# Changing a Minibinder Against an ArsR Family Regulator

A glycine, with no side chain to cover its backbone, lies among the leucines, valines and phenylalanines of a site on an ArsR family transcriptional regulator from Rathayibacter. Lysines and arginines border this nonpolar surface. The binder is a helical miniprotein of 63 residues.

Target sequence: MGMPADPLGFPGEFERAVDVLGNKVRVAVLLRLRKRGPSTPVRLAEQLGVSRISVRKHLLALEKLGIVDVDVPRSETDVRKRHFSINDAALAAVLDTVQTLAADSGDRES

Starting binder: SDDDEKILLDMIDKFDKIFKETMKELKENGGNSDAFKKVKLSKEDVEFLKEISELLQKDLMPQ

Backbone model:
Amino acid sequence: MGMPADPLGFPGEFERAVDVLGNKVRVAVLLRLRKRGPSTPVRLAEQLGVSRISVRKHLLALEKLGIVDVDVPRSETDVRKRHFSINDAALAAVLDTVQTLAADSGDRES
Amino acid sequence: SDDDEKILLDMIDKFDKIFKETMKELKENGGNSDAFKKVKLSKEDVEFLKEISELLQKDLMPQ
């Protein structure tokens, strides 16, 4: 374990993981993208039974957090067909943070 | 299945609640890594975090 604490280390990683995972609709979006592959906001909203505006906000938040990527159209005329997909490495890092927290807490409590 | 998804999504509510309580405690203790060392999770919360971590890995990572 690093003796000097990184001030932007564990608390920041924990906060990011909860920003990604602490919302039911956002996790439901991620589950659909995993099960069905890249998708559009309209299709996701139909599948989840939530508004297109809500889905779009969650997708943009996930993109800002680095968890999803957007297929940028080669031309601006394809904006409505943007497909969002999971960034596997980024999502894995978030899930590893949760796993590490669970393991570290268990070791200290056992 | 839809039942398995509902279970995971219900666990997300509890996950978020644990986080908010932990962040409140961190802020009360200075909001730094030393404050985090003082955060104590109950045995039940530790077991919950282990369980949700396993389900998240199973459901959100490629098979």

The binder's first helix runs along the target from F14 to K35, passing over the glycine, G22. Its second helix meets target F10 and L101, and its third reaches from target S105 past L95 to R34.

Every effect on binding described here, like every structure, is a computational prediction, not an experimental measurement. Each mutant is made from the best design so far, called the incumbent, and compared with it.

## 1. K50→N/L60→I

In the binder's third helix, K50 grazes target A102 and G106. Binder L60 rests against target L30, L31 and L95 and makes a backbone hydrogen bond to target R34.

The modelled interaction gets weaker, and the starting design remains the incumbent. N50 stays marginal, I60 has no lasting contact, and the binder shifts. Isoleucine branches closer to the backbone than leucine and may fit poorly here, although either change could be responsible.

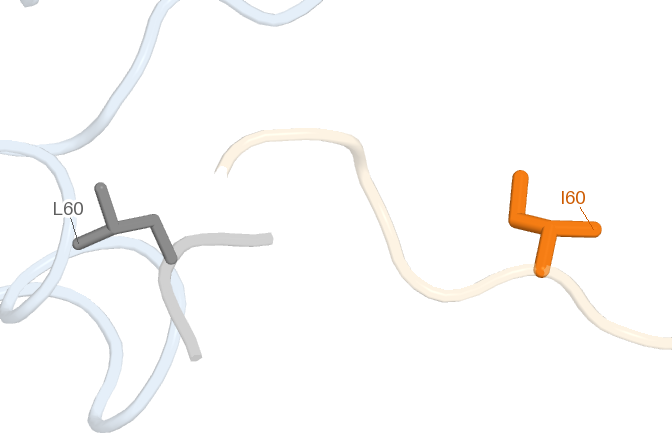
L60→I, with the old binder laid onto the new pose, the old side chain gray and the new one orange; target residues, blue in close-ups, are too distant to appear here. Each close-up shows one of several predicted models, with close polar atoms joined by dashes; the description keeps to bonds found in a majority of the models.

## 2. D3→E

Binder D3, early in the first helix, has no regular partner on the target. Lengthening it leaves the modelled interaction about the same, so the incumbent stays. E3 is equally unengaged, which probably explains the result, though binder L26 now reaches target F14.

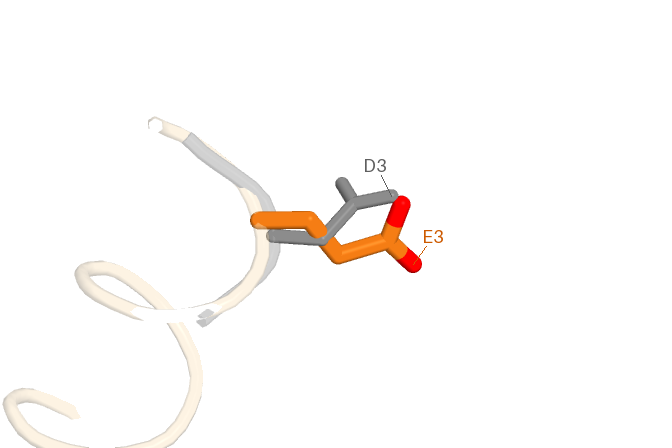
D3→E, with no target residue near enough to draw.

## 3. S1→A/L9→Y

Binder S1 brushes target K35, while L9 in the first helix lies against target K24, V27, A28 and L31.

This pair weakens the modelled interaction and is dropped. A1 skims target R32, and Y9 keeps the leucine's partners except V27. A flat ring may suit this spot less well than leucine, but its effect cannot be separated from the terminal change.

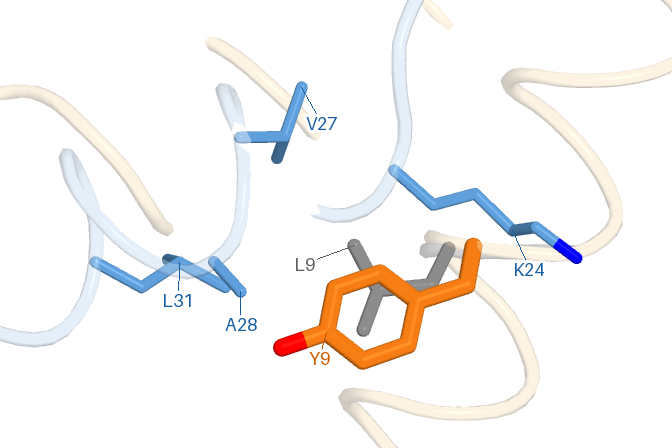
L9→Y beside target K24, V27, A28 and L31.

## 4. S53→I/P62→D

In the binder's third helix, S53 makes only glancing contact with target L95, V98 and Q99. In its tail, P62 leans on target R34.

The result is a weaker modelled interaction, and neither change is kept. I53 settles against the residues that serine skimmed, but D62 loses the target and the binder moves. Losing the proline, or making room for isoleucine, may cost more than the added packing returns.

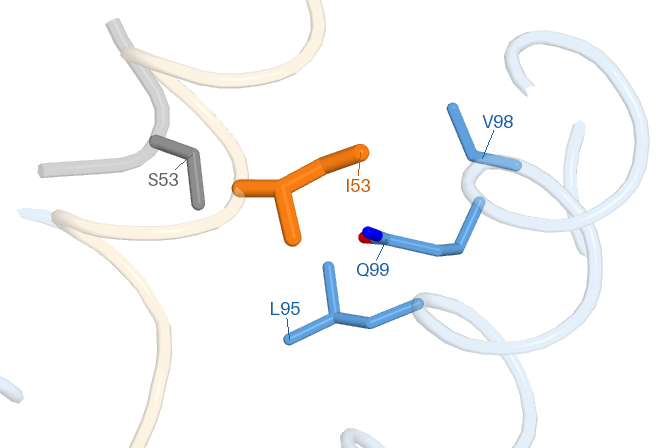
S53→I with target L95, V98 and Q99, the old binder superposed on the new pose.

## 5. L9→D/L60→W

Both binder leucines touch target L31. L9 also meets target K24, V27 and A28, and L60 meets target L30, L95 and R34.

The modelled interaction gets much weaker, so the incumbent stands. In a shifted pose, D9 forms a salt bridge with target R32 and W60 lies against target R34 and K35. Both have left the nonpolar surface for its charged border, probably a poor exchange, though the share of each is unknown.

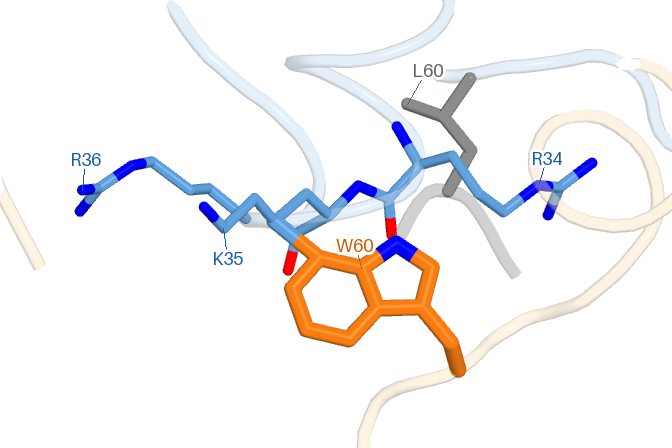
L60→W near target R34, K35 and R36, with the old binder laid onto the new pose.

## 6. L60→P

Here binder L60 changes alone, at its contact with target L30, L31, R34 and L95. A far weaker modelled interaction follows, and leucine stays.

The mutant cannot be placed reliably on the target. Proline lacks both leucine's reach and the amide hydrogen that a helix uses, so it plausibly disturbs packing and backbone together.

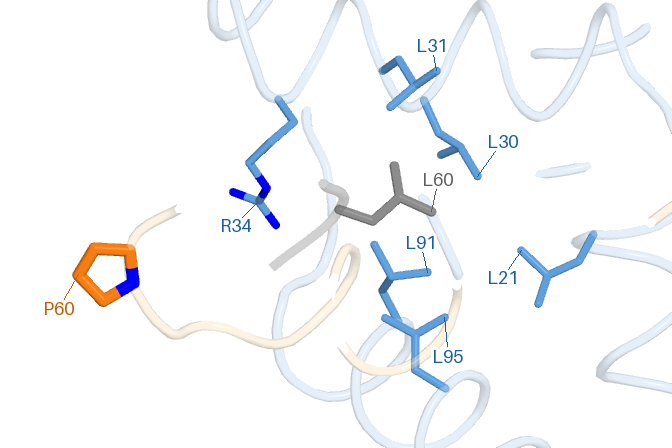
L60→P laid onto the earlier pose, among target L21, L30, L31, R34, L91 and L95.

## 7. L8→F/F19→Q

Along the binder's first helix, L8 touches target L31, and F19 sits against target F14 and V18.

With both changed, the modelled interaction weakens, and the mutant is set aside. The new residues keep the same partners, although binder E5 no longer presses on target L31. A polar amide may be unwelcome on the nonpolar patch, but the larger F8 could also contribute.

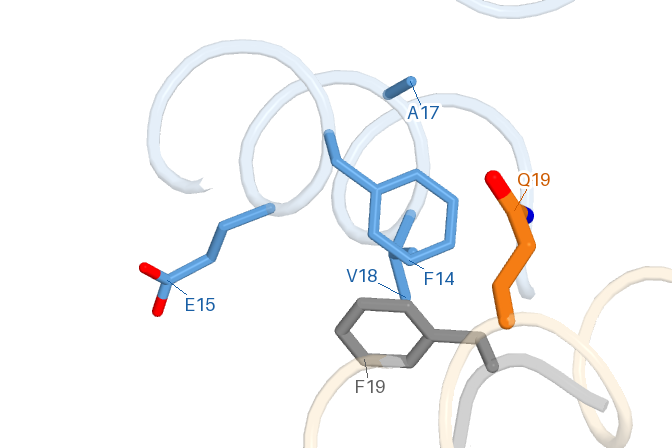
F19→Q facing target F14, E15, A17 and V18.

## 8. L56→S

From the third helix, binder L56 bridges target L21 and L95. Serine makes the modelled interaction much weaker and is not kept.

No dependable pose emerges, so the new contacts are unknown. A short, polar side chain presumably cannot fill the space between these target leucines.

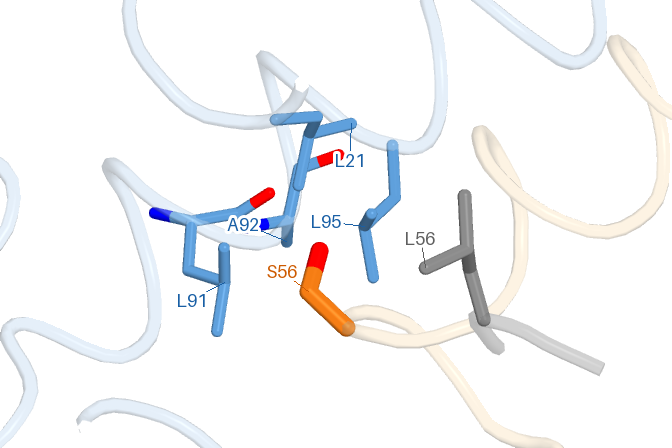
L56→S placed on the earlier pose, with target L21, L91, A92 and L95.

## 9. F19→L

The ring of binder F19, which meets target F14 and V18, gives way to a smaller nonpolar side chain. The modelled interaction gets stronger, and this mutant becomes the incumbent.

L19 retains both partners. Elsewhere, binder T22, L26 and M61 gain contact with target L101, F14 and L91, respectively. Leucine may let the surfaces settle together while preserving the nonpolar character that glutamine lacks.

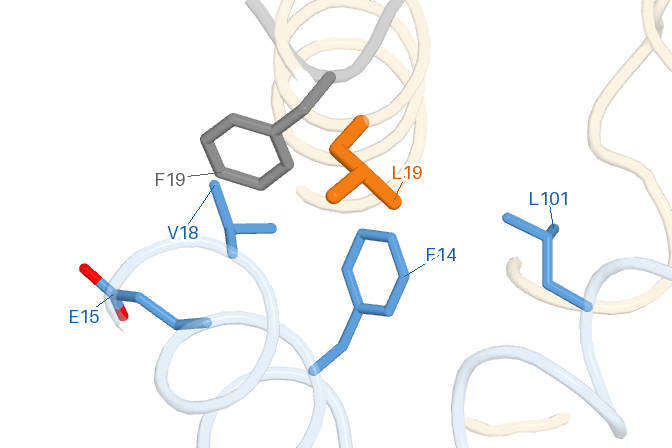
F19→L with target F14, E15, V18 and L101.

## 10. N32→T

N32, in a binder loop, just reaches target F10. The modelled interaction hardly changes, and the incumbent is retained. T32 touches F10 just as lightly, suggesting that neither side chain contributes much.

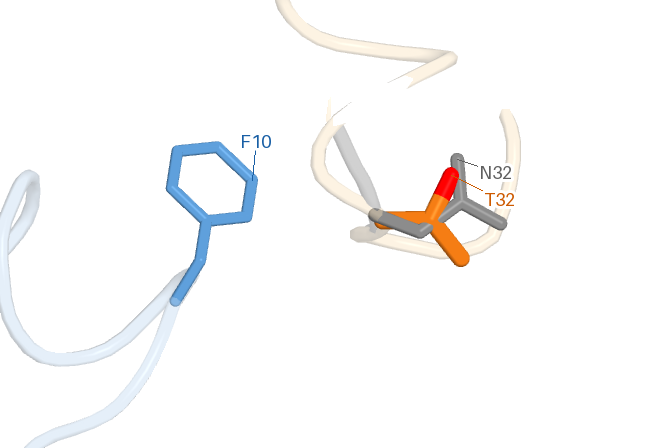
N32→T next to target F10.

## 11. L60→W/P62→D

In the incumbent, L60 contacts target L30 and L31 and hydrogen-bonds to target R34. Binder P62 lies against target R34 and D88.

Together the changes leave the modelled interaction far weaker, and both are discarded. W60 keeps the backbone hydrogen bond and spreads across target L21, L30, L31, R34, L91 and L95, while D62 only grazes R34. The wider contact does not explain the loss. Crowding by tryptophan or removal of the proline might.

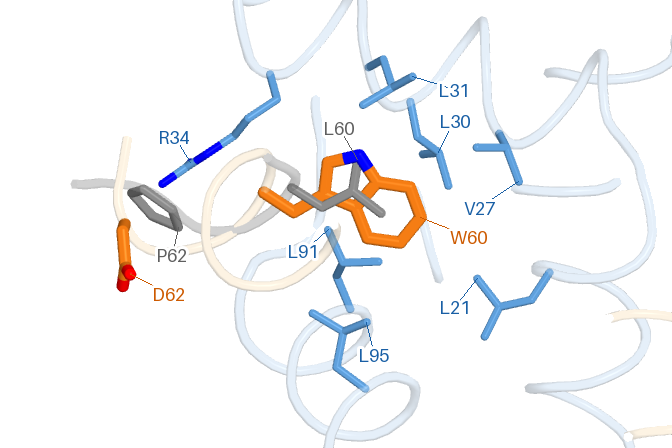
L60→W/P62→D amid target L21, V27, L30, L31, R34, L91 and L95.

## 12. L56→M

Binder L56, lying against target L21 and L95, now becomes methionine. The modelled interaction holds about steady, and the incumbent keeps its leucine.

M56 bridges the same target residues. Set beside the serine mutant, this suggests that the position needs nonpolar bulk but allows some freedom of shape.

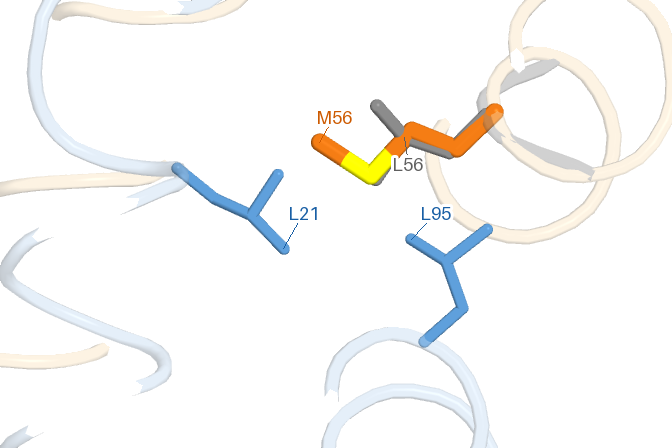
L56→M with target L21 and L95.

## 13. L49→E

L49, in the binder's third helix, covers target L101 and A102. With glutamate there, the modelled interaction weakens sharply, so the incumbent stays.

The mutant's position on the target is uncertain. A likely cause is the cost of stripping water from a carboxylate to set it against nonpolar side chains.

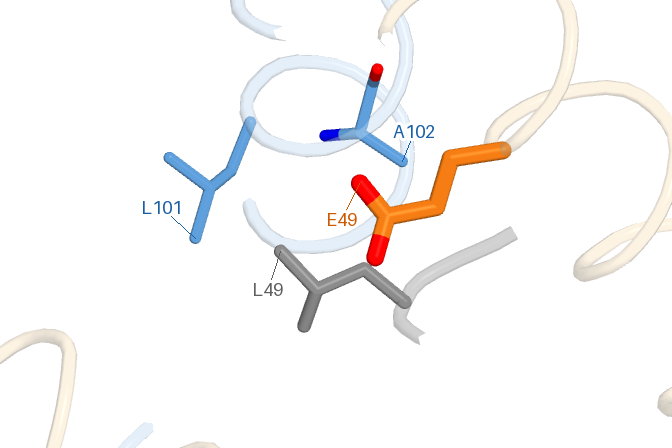
L49→E superposed on the earlier pose, beside target L101 and A102.

## 14. G31→M/D59→L

Binder G31, in a loop, skims target F10 and P11. Binder D59, in the third helix, lightly touches target L31 and R34.

A stronger modelled interaction makes this the new incumbent, and both changes join F19→L. M31 rests on target P11 and L59 on target L31, while binder L8 gains target V27 and binder L19 gains target L21. Both changes seem to extend the nonpolar interface, but neither can be credited alone.

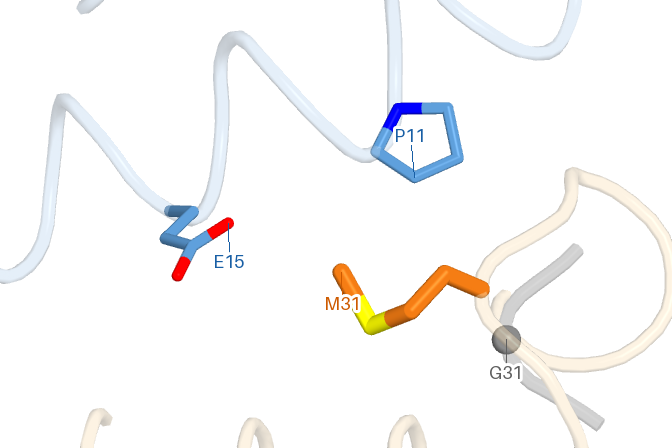
G31→M near target P11 and E15.

## 15. D2→E

At the start of the first helix, binder D2 forms a salt bridge with target K35. Glutamate makes little difference to the modelled interaction and is not adopted. E2 merely brushes K35, so this bridge at the edge of the site is probably worth little.

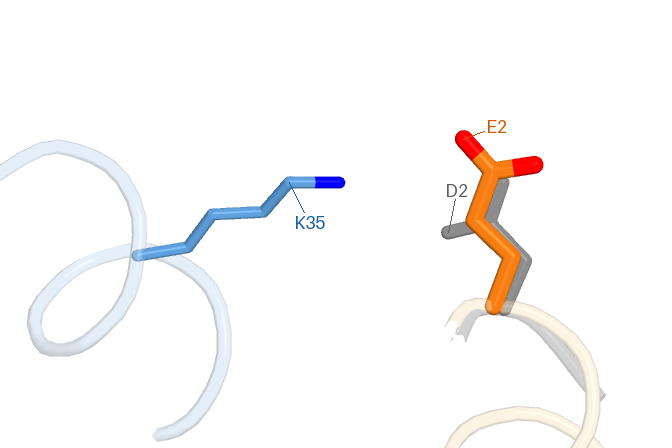
D2→E alongside target K35.

## 16. L8→V/L41→Y

Binder L8 contacts target V27 and L31, and binder L41, in a loop, contacts target L101 and S105.

The modelled interaction is essentially unchanged, and the incumbent stands. V8 keeps only slight contact with target L31. Y41 retains its partners and adds backbone-to-backbone hydrogen bonds with target R108 and S110. Gains near the target's C-terminus may offset packing lost along the binder's first helix, or neither may matter much.

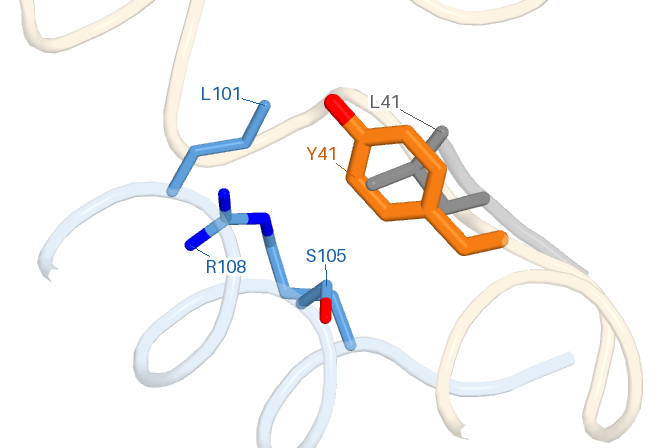
L41→Y with target L101, S105 and R108.

## 17. D16→P

Midway along the first helix, binder D16 lies over target G22. The modelled interaction becomes much weaker, and aspartate is kept.

P16 still covers the glycine, but binder L8, I12 and Q57 lose target V27, N23 and L95, respectively. Proline probably distorts the helix, with effects well beyond its own position.

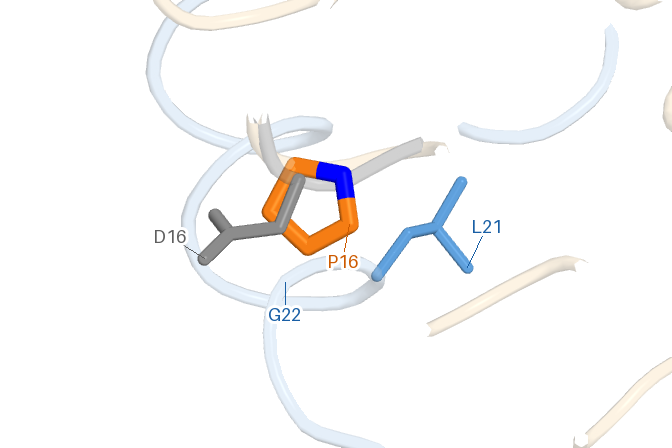
D16→P beside target L21 and G22.

## 18. V46→I

Binder V46, in the third helix, sits against target S105. The larger side chain leaves the modelled interaction much as it was, so valine stays. I46 gives up that contact and only grazes target A102, suggesting that little depends on it.

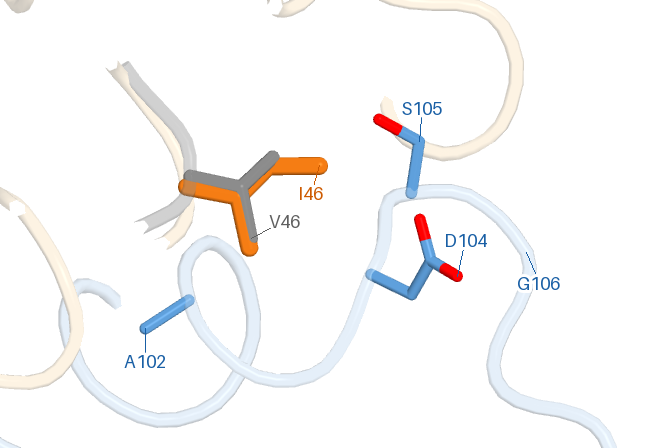
V46→I near target A102, D104, S105 and G106.

## The resulting design

The best design carries F19→L/G31→M/D59→L. Its modelled interaction is far stronger than that of the starting binder, and its interface is predicted with confidence.

Final binder: SDDDEKILLDMIDKFDKILKETMKELKENGMNSDAFKKVKLSKEDVEFLKEISELLQKLLMPQ

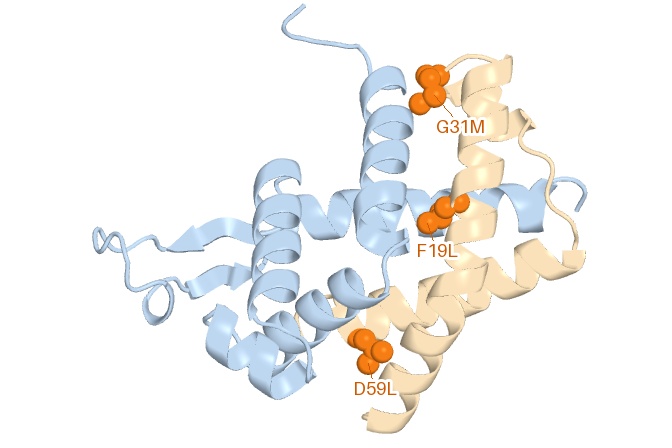
The whole final complex, with the target pale blue, the binder pale orange and the side chains of F19→L/G31→M/D59→L as orange spheres.

## What the target wants

The predictions favor medium-sized nonpolar side chains on unbroken helices. The clearest evidence is in the binder's third helix: L49 against target L101 and A102, leucine or methionine at 56 against target L21 and L95, and L60 against target L30 and L31.

On the first helix, leucine is preferred to phenylalanine at 19, facing target F14 and V18. Binder M31 and L59 are favored as a pair. Binder L9 and P62 also seem worth keeping, although neither is changed alone. Binder I12, F15, M23 and F36 supply further packing but remain untested.

The predictions disfavor proline at binder positions 16 and 60, a negative charge at 49, and a small polar residue at 56. Every mutant with isoleucine or tryptophan at 60 also fares worse, while conservative changes at the margins make little difference. Added contact alone does not ensure a stronger modelled interaction, so the favored course is to preserve the central leucines and extend nonpolar coverage around them.